# Editing an antibody Fv against a Massilia polyhydroxyalkanoic acid system protein

The target is a polyhydroxyalkanoic acid system protein from an unclassified Massilia, and the sequence used here may be one domain of it. The binder is an antibody Fv of 220 residues. Every structure and outcome below comes from computation, and none from experiment.

Target sequence: MADIQIVQEHKLSPERARAAAQQVADKVAAEFGMECRWDGEDVLRFERSGVEGALTLGEQRAALRIKLGFLMSAFGPAIEAKVADKMKRVFAAA

Starting design: VH: EVQLQESGPSLVKPSQTLSLTCSVTGDSITTDRWSWIRKFPGNKLEYMGYINIFGDPYYHPSLKSRISITRDTSKNQYYLQLNSVTTEDTATYYCARGLLDYWGQGTSVTVSS VL: DIVLTQSPATLSVTPGDSVSLSCRASQSVHEDLHWYQQKSHESPRLLIKYATESMSGIPSRFSGSGSGTDFTLSINSVETEDFGMYFCQQDDRLPETFGGGTKLEIK

A model of the two together, with the target as the first chain:
């Protein structure tokens, strides 16, 4: 079982951070065929068969965790690279 | 060095199915997503769809009723099927990697009776 | 669908001229706008990714600028090998779309 953890620092307001999270979520969900939903104001959850994820917004950071089932673990490095790049571009561009 | 090469028929009759193969060397097709793009007469480009690292396809909505994109990881190939073609499907078809940074040379397909 | 409008449709120039090609998006695509060159009988070649980032091996006379809805590809001192079609493309959201292209041709 593989866990992907990405932490991206940011200085966005809460509203801008939620917009950035939504932008990352839209790209990740479309690319990997996931459903996403907000869980309260600060957590965005993703899921599909074999993949679960959550993006948690903090005051100065966005933390993404993606849990891969055993059959999906070989895809971890490619998923991590693509998602980390998108998070960096979106949260740093503020 | 990543290389992509399209192959398939150059002439297809209306109502038939167009089938194309993209052969990939220099990279594994499981490490990125892979796309099909076509260029119509008159230089208009259309993004047709892709297959992602999991093997799940995405299709342009205007094509989704008649398009299929699949892959064979053991051959490092991915495929386009376009059903019920008309003369409006006459185009040069390209396969491309990920951010469209590597393209095949393209294959010209004419749909004509 | 996001419509990308490229202008001018045709740009006739003499080698040595400097030119700018415009791409306008119907709604913001953030920085997810990419530029391609396609010469006669060749496949498209990615020149600029993410609006401003030149690909390895692209001559320095090519540069990209803009964000959101307005983007520009600049070519300083056009060379004879630069004539051909130029396309912008967005992948901010699905479906991914291309602009209609600008033809750069010799005057």
């Amino acid at each position: 079982m593989a866990d992907i953890q990405i932490v991206q620092e940011h200085k966005l307001s809460p509203e801008r951070a939620r917009a950035a999270a939504q932008q990352v979520a839209d790209k990740v969900a479309a690319e990997f065929g996931m459903e996403c939903r907000w869980d309260g104001e600060d957590v965005l959850r993703f899921e599909r068969s074999g993949v679960e994820g959550a993006l948690t917004l903090g005051e100065q950071r966005a933390a993404l965790r993606i849990k891969l089932g055993f059959l999906m673990s070989a895809f971890g490095p490619a998923i991590e690279a693509k998602v980390a790049d998108k998070m960096k571009r979106v949260f740093a561009a503020a | 060095e990543v290389q992509l090469q399209e192959s398939g028929p150059s002439l297809v009759k209306p109502s038939q199915t167009l089938s194309l193969t993209c052969s990939v060397t220099g990279d594994s097709i499981t490490t990125d997503r892979w796309s099909w793009i076509r260029k119509f007469p008159g230089n208009k480009l259309e993004y047709m769809g892709y297959i992602n690292i999991f093997g799940d396809p995405y299709y342009h909505p205007s094509l989704k009723s008649r398009i299929s994109i699949t892959r064979d990881t053991s051959k490092n190939q991915y495929y386009l099927q376009l059903n019920s073609v008309t003369t409006e499907d006459t185009a040069t078809y390209y396969c491309a990697r990920g951010l469209l940074d590597y393209w095949g040379q393209g294959t010209s397909v004419t749909v004509s009776s | 669908d996001i419509v990308l409008t490229q202008s001018p449709a045709t740009l006739s120039v003499t080698p040595g001229d400097s030119v700018s090609l415009s791409c306008r998006a119907s709604q913001s695509v953030h920085e997810d706008l990419h530029w391609y060159q396609q010469k006669s009988h060749e496949s498209p070649r990615l020149l600029i990714k993410y609006a401003t980032e030149s690909m390895s091996g692209i001559p320095s006379r090519f540069s990209g600028s803009g964000s959101g809805t307005d983007f520009t590809l600049s070519i300083n001192s056009v060379e004879t090998e630069d004539f051909g079609m130029y396309f912008c493309q967005q992948d901010d959201r699905l479906p991914e779309t291309f602009g209609g292209g600008t033809k750069l041709e010799i005057k």

The site is mostly helical. One stretch supplies Gln23, Lys27, Ala30, Glu31 and Phe32, another supplies Met72, Phe75, Ala78, Ile79, Lys82, Asp85, Lys86 and Arg89, and a strand adds Arg48. Together they offer a hydrophobic patch and a set of charged side chains, most of them positive.

Binder residues carry the prefix H: for the heavy chain or L: for the light chain, and residues without a prefix belong to the target. Numbering is sequential along each chain and follows no antibody scheme. Each trial is compared with the parent sequence, meaning the best design up to that point.

## CDR-L2 and CDR-H1 at Arg89, Glu31 and Lys82

Trial 1 makes the edit L:Tyr50Glu, which scores far below the parent sequence. In the starting design, this CDR-L2 tyrosine rests against Arg89. With glutamate in its place, the model cannot dock the Fv with confidence. An acid beside an arginine looks attractive, but L:Glu53 already forms a salt bridge with Arg89, and the edit gives up a broad ring for the arginine to lie on. The loss of that surface may outweigh any added attraction.

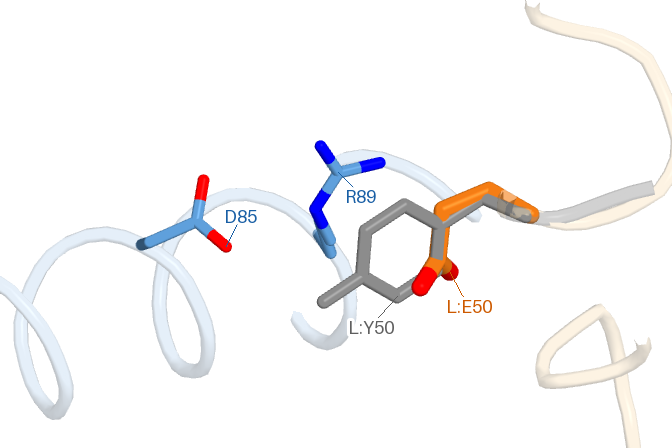
L:Tyr50Glu laid onto the parent's pose near Asp85 and Arg89, with the old side chain gray, the new one orange and target residues blue. Here and below, any dashes link polar atoms that lie close in one sampled model; the description keeps to bonds found in a majority of the models.

Trial 2, H:Arg33Tyr, is predicted to diminish binding sharply. The arginine, in CDR-H1, forms a salt bridge with Glu31, and the tyrosine variant has no reliable bound arrangement. Tyrosine is large and can donate a hydrogen bond, but it is neutral and rigid, which may make it a poor partner for this carboxylate.

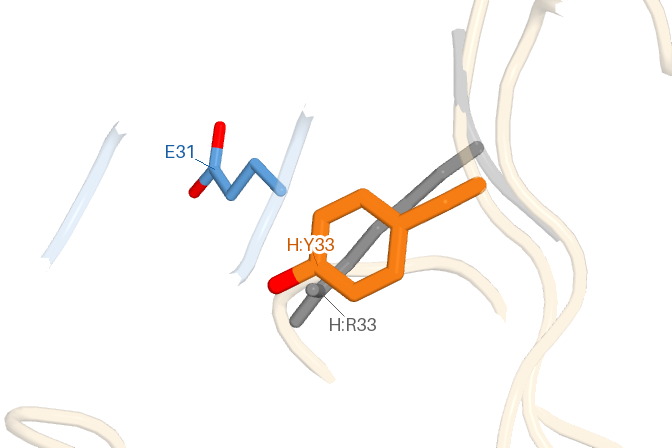
H:Arg33Tyr, shown with Glu31 of the target.

In trial 3, H:Arg33Ala also scores far below the parent sequence. Alanine removes both the charge and the reach that let arginine meet Glu31, and the placement of the Fv again becomes uncertain. Since a small neutral residue fares as poorly as a large one, crowding by tyrosine is unlikely to be the whole story. The position seems to need a long, positive side chain.

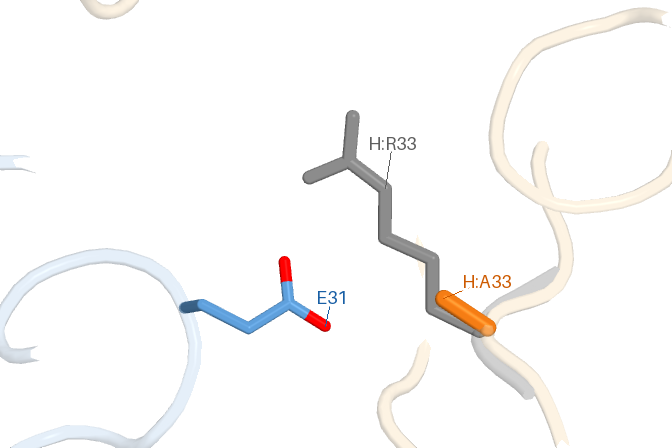
H:Arg33Ala laid onto the parent's pose, beside Glu31.

Trial 4 tests L:Tyr50Arg, and the result falls far below the parent sequence. The ring that lay against Arg89 gives way to a positive side chain, and no dependable complex emerges. Repulsion from Arg89 and nearby Lys86 could contribute. However, the opposite charge fared badly here too, so losing the aromatic ring is the simpler shared explanation.

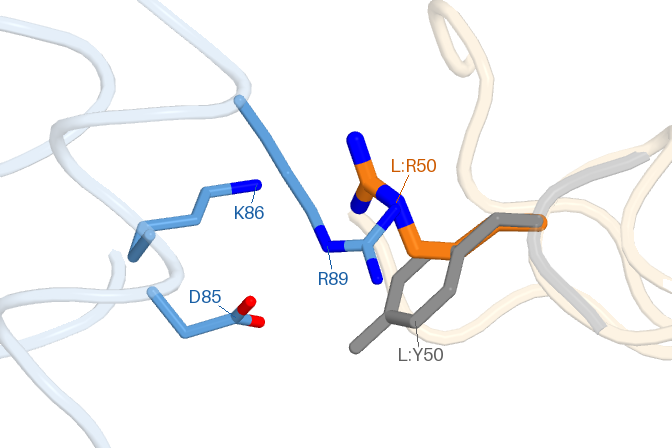
L:Tyr50Arg laid onto the parent's pose, with Asp85, Lys86 and Arg89.

With H:Asp32Tyr, trial 5 is predicted to diminish binding greatly. The aspartate in CDR-H1 pairs with Lys82, whereas the tyrosine variant yields no trustworthy docking. The edit removes a complementary charge and adds bulk at once, and either could be responsible. After these trials the parent sequence is still the starting design.

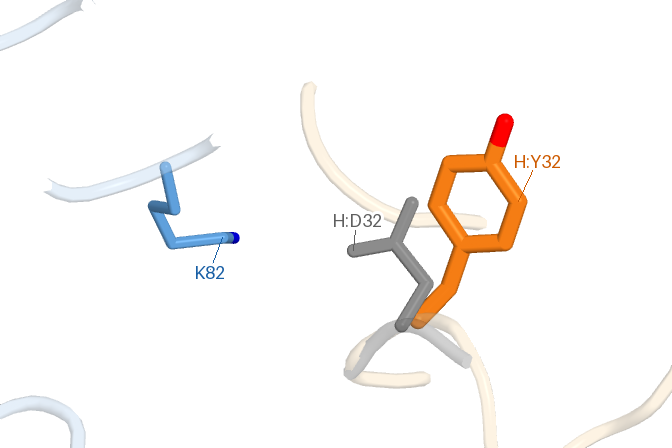
H:Asp32Tyr laid onto the parent's pose, next to Lys82.

## CDR-H2 and CDR-L2 around the target's arginines

Trial 6 introduces H:Asp56Glu and scores above the parent sequence. Both acids form a salt bridge with Arg48 from CDR-H2. Glutamate is longer by a methylene group, which may let it meet the arginine with less strain. Other contacts shift as well: H:Asp32 now sits close to the like charge of Glu31, and L:Asp32 loses its salt bridge with Lys27. Neither shift looks helpful, yet the overall prediction improves, and H:Glu56 is carried forward.

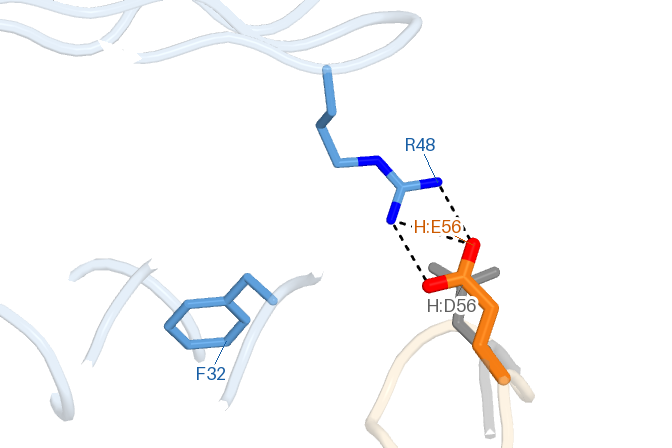
H:Asp56Glu, shown with Phe32 and Arg48.

Trial 7 changes the same position with H:Glu56Val, which scores far below the new parent sequence. The salt bridge with Arg48 cannot form, and the model no longer settles on a credible complex. Valine is short, branched and uncharged, so the result suggests that this position needs an acid to answer the arginine.

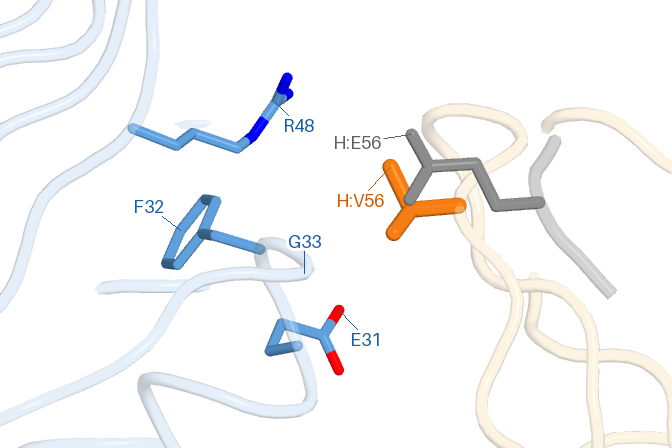
H:Glu56Val among Glu31, Phe32, Gly33 and Arg48.

In trial 8, L:Tyr50Phe is predicted to diminish binding. Phenylalanine still lies against Arg89, as tyrosine did, and the decline is milder than those seen with glutamate and arginine. This fits the idea that the ring does much of the work. The contacts do not show why the hydroxyl matters, though it may suit such polar surroundings better than a bare ring does.

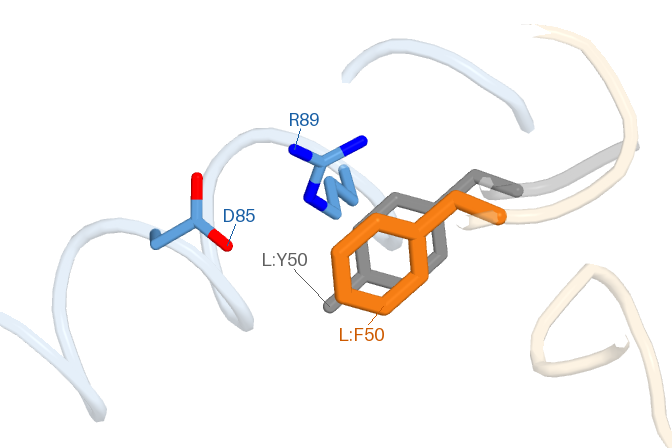
L:Tyr50Phe, shown with Asp85 and Arg89.

Trial 9, H:Phe54Trp, scores below the parent sequence. This CDR-H2 phenylalanine nestles among Phe32, Met72, Phe75, Ile79 and Arg48. Tryptophan keeps the contacts with Arg48, Phe75 and Ile79, reaches Val51 and forms a hydrogen bond to the backbone of Phe32. It no longer packs against Phe32 or Met72, however. The larger ring probably sits differently in the patch, and the new hydrogen bond does not appear to repay the lost fit.

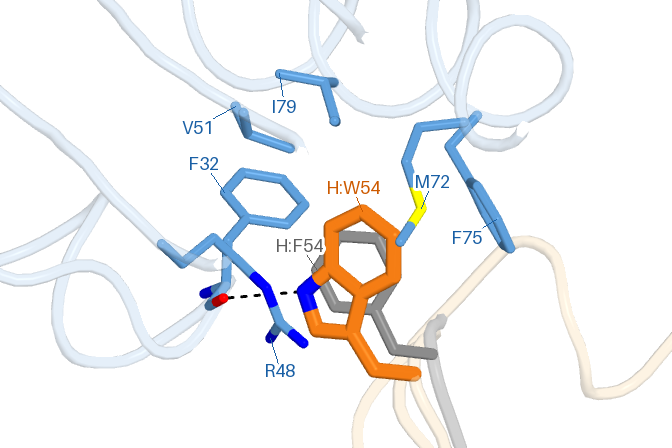
H:Phe54Trp among Phe32, Arg48, Val51, Met72, Phe75 and Ile79.

## CDR-H1 and the Arg48 contact

The edit in trial 10 is H:Arg33Lys, and it is predicted to boost binding. In the parent sequence, arginine both leans on Glu31 and forms a salt bridge with it. Lysine keeps the packing without the bridge, so the contacts alone do not explain the gain. Set beside the tyrosine and alanine variants, the result suggests that a long, positive side chain near Glu31 matters more than that particular salt bridge. H:Lys33 joins H:Glu56 in the parent sequence.

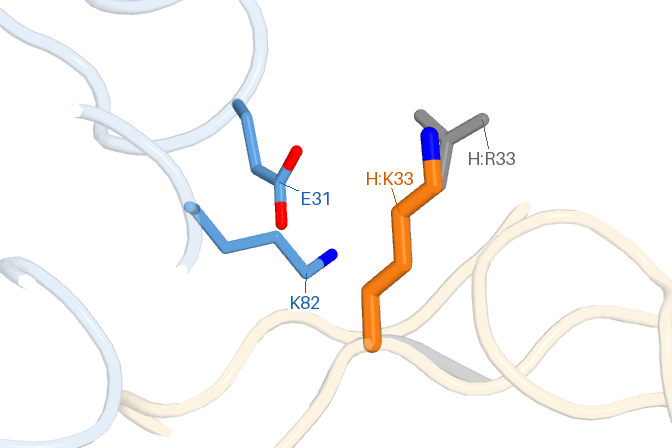
H:Arg33Lys, shown with Glu31 and Lys82.

Trial 11 brings H:Thr30Trp, which scores far below the parent sequence. The CDR-H1 threonine only grazes Phe75, while tryptophan packs against it. Extra aromatic contact would seem useful, and the contacts give no clear cause for the drop. The bulky ring may disturb the loop or the way neighboring CDR-H2 meets the same patch.

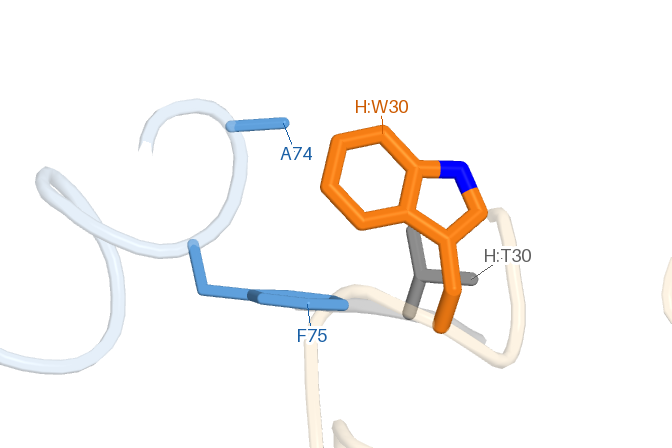
H:Thr30Trp beside Ala74 and Phe75.

Trial 12 restores the original acid with H:Glu56Asp and is predicted to diminish binding substantially. Aspartate still forms a salt bridge with Arg48, so the presence of the bridge does not distinguish the two designs. Glutamate has now been preferred with either arginine or lysine at heavy-chain position 33. That supports the inference that reach and geometry count here as well as charge.

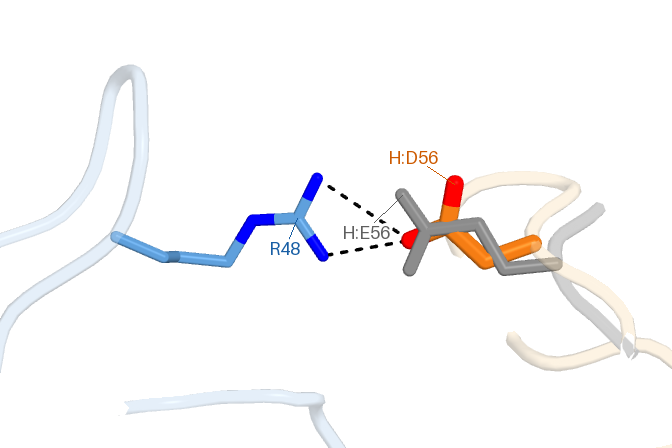
H:Glu56Asp, shown with Arg48.

In trial 13, H:Trp34Tyr scores above the parent sequence. Neither residue makes a lasting contact with the target, so the benefit is presumably indirect. A smaller aromatic side chain could change how CDR-H1 is supported and how it presents H:Asp32 and H:Lys33, but the contacts cannot confirm this. The edit is kept, and the parent sequence now carries H:Lys33, H:Tyr34 and H:Glu56.

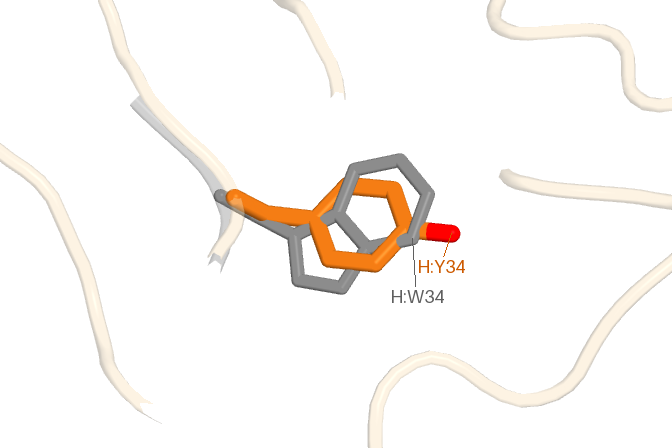
H:Trp34Tyr, with no target residue close enough to be drawn.

## CDR-H2 along Ala30 and Phe32

Trial 14, H:Tyr50Arg, scores about level with the parent sequence. This heavy-chain tyrosine forms a hydrogen bond to the backbone of Ala30, and arginine does the same. Both side chains are long and can donate to a backbone carbonyl, which may be why they are interchangeable here. The light-chain tyrosine of the same number, which offers its ring to Arg89, did not tolerate this swap. With no gain from the edit, H:Tyr50 stays.

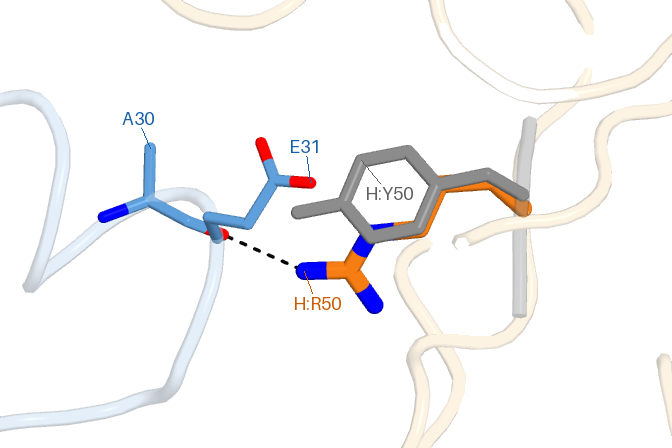
H:Tyr50Arg, shown with Ala30 and Glu31.

For trial 15, the edit H:Phe54Gln scores far below the parent sequence. The phenyl ring that contacts Phe32, Arg48, Met72, Phe75 and Ile79 becomes a flexible polar amide, and the model finds no convincing way to seat the Fv. Together with the milder decline for tryptophan, this suggests that the patch needs a hydrophobic ring and is selective about its size.

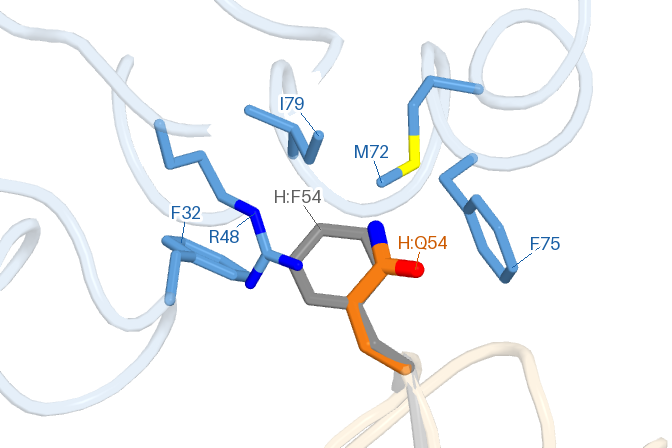
H:Phe54Gln laid onto the parent's pose, among Phe32, Arg48, Met72, Phe75 and Ile79.

## The whole complex

The best design is the one from trial 13, which differs from the start by H:Arg33Lys + H:Trp34Tyr + H:Asp56Glu. It scores far above the starting design, and its interface is predicted with confidence. Each edit was an improvement when added on its own to the parent sequence of the time, and each stays within a chemical class: basic, aromatic or acidic.

Final design: VH: EVQLQESGPSLVKPSQTLSLTCSVTGDSITTDKYSWIRKFPGNKLEYMGYINIFGEPYYHPSLKSRISITRDTSKNQYYLQLNSVTTEDTATYYCARGLLDYWGQGTSVTVSS VL: DIVLTQSPATLSVTPGDSVSLSCRASQSVHEDLHWYQQKSHESPRLLIKYATESMSGIPSRFSGSGSGTDFTLSINSVETEDFGMYFCQQDDRLPETFGGGTKLEIK

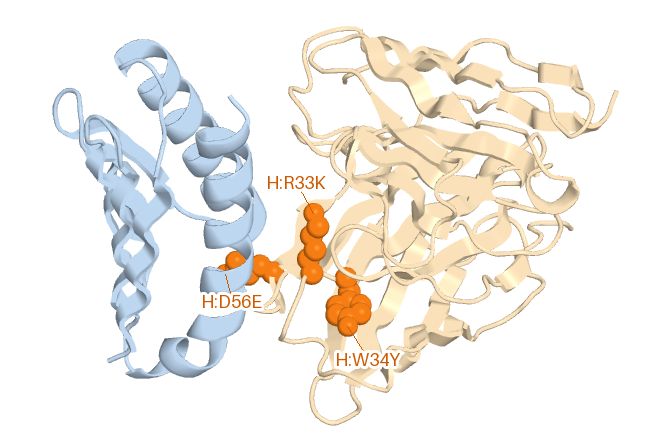
The whole final complex, with the target pale blue, the binder pale orange and the side chains that differ from the start as orange spheres.

## What this target wants from a binder

The predictions favor a hydrophobic center supplied by CDR-H2. H:Ile53 covers Phe32, Phe75, Ala78 and Ile79, and H:Phe54 fits the same patch while reaching Met72 and Arg48. Phenylalanine is preferred there over both a larger ring and a polar amide. Alongside, H:Tyr50 and H:Asn52 form hydrogen bonds to the backbone of Ala30 and Glu31, and arginine can stand in for that tyrosine.

Around the center, the predictions favor acids facing the target's positive residues. Arg48 is best met by glutamate at H:56, and Lys82 by H:Asp32. On the light chain, L:Asp32 pairs with Lys86, L:Asp91 with Lys27 and L:Glu53 with Arg89, while L:His30 rests on Gln23. Those light-chain residues were not edited, so their roles rest on the modelled structure alone. Arg89 also favors an aromatic partner at L:50, preferably tyrosine. In CDR-H1, lysine is the best residue tried at H:33, and tyrosine is preferred to tryptophan at H:34.

The predictions argue against neutral replacements at H:32, H:33 and H:56, a charge of either sign at L:50, and tryptophan at H:30. Like charges remain close together in the final model, H:Asp32 near Glu31 and the framework residue L:Lys49 near Arg89, and whether relieving them alone would help is untested. Overall, the predictions favor keeping the chemistry of each contact and adjusting the length or shape of the side chain.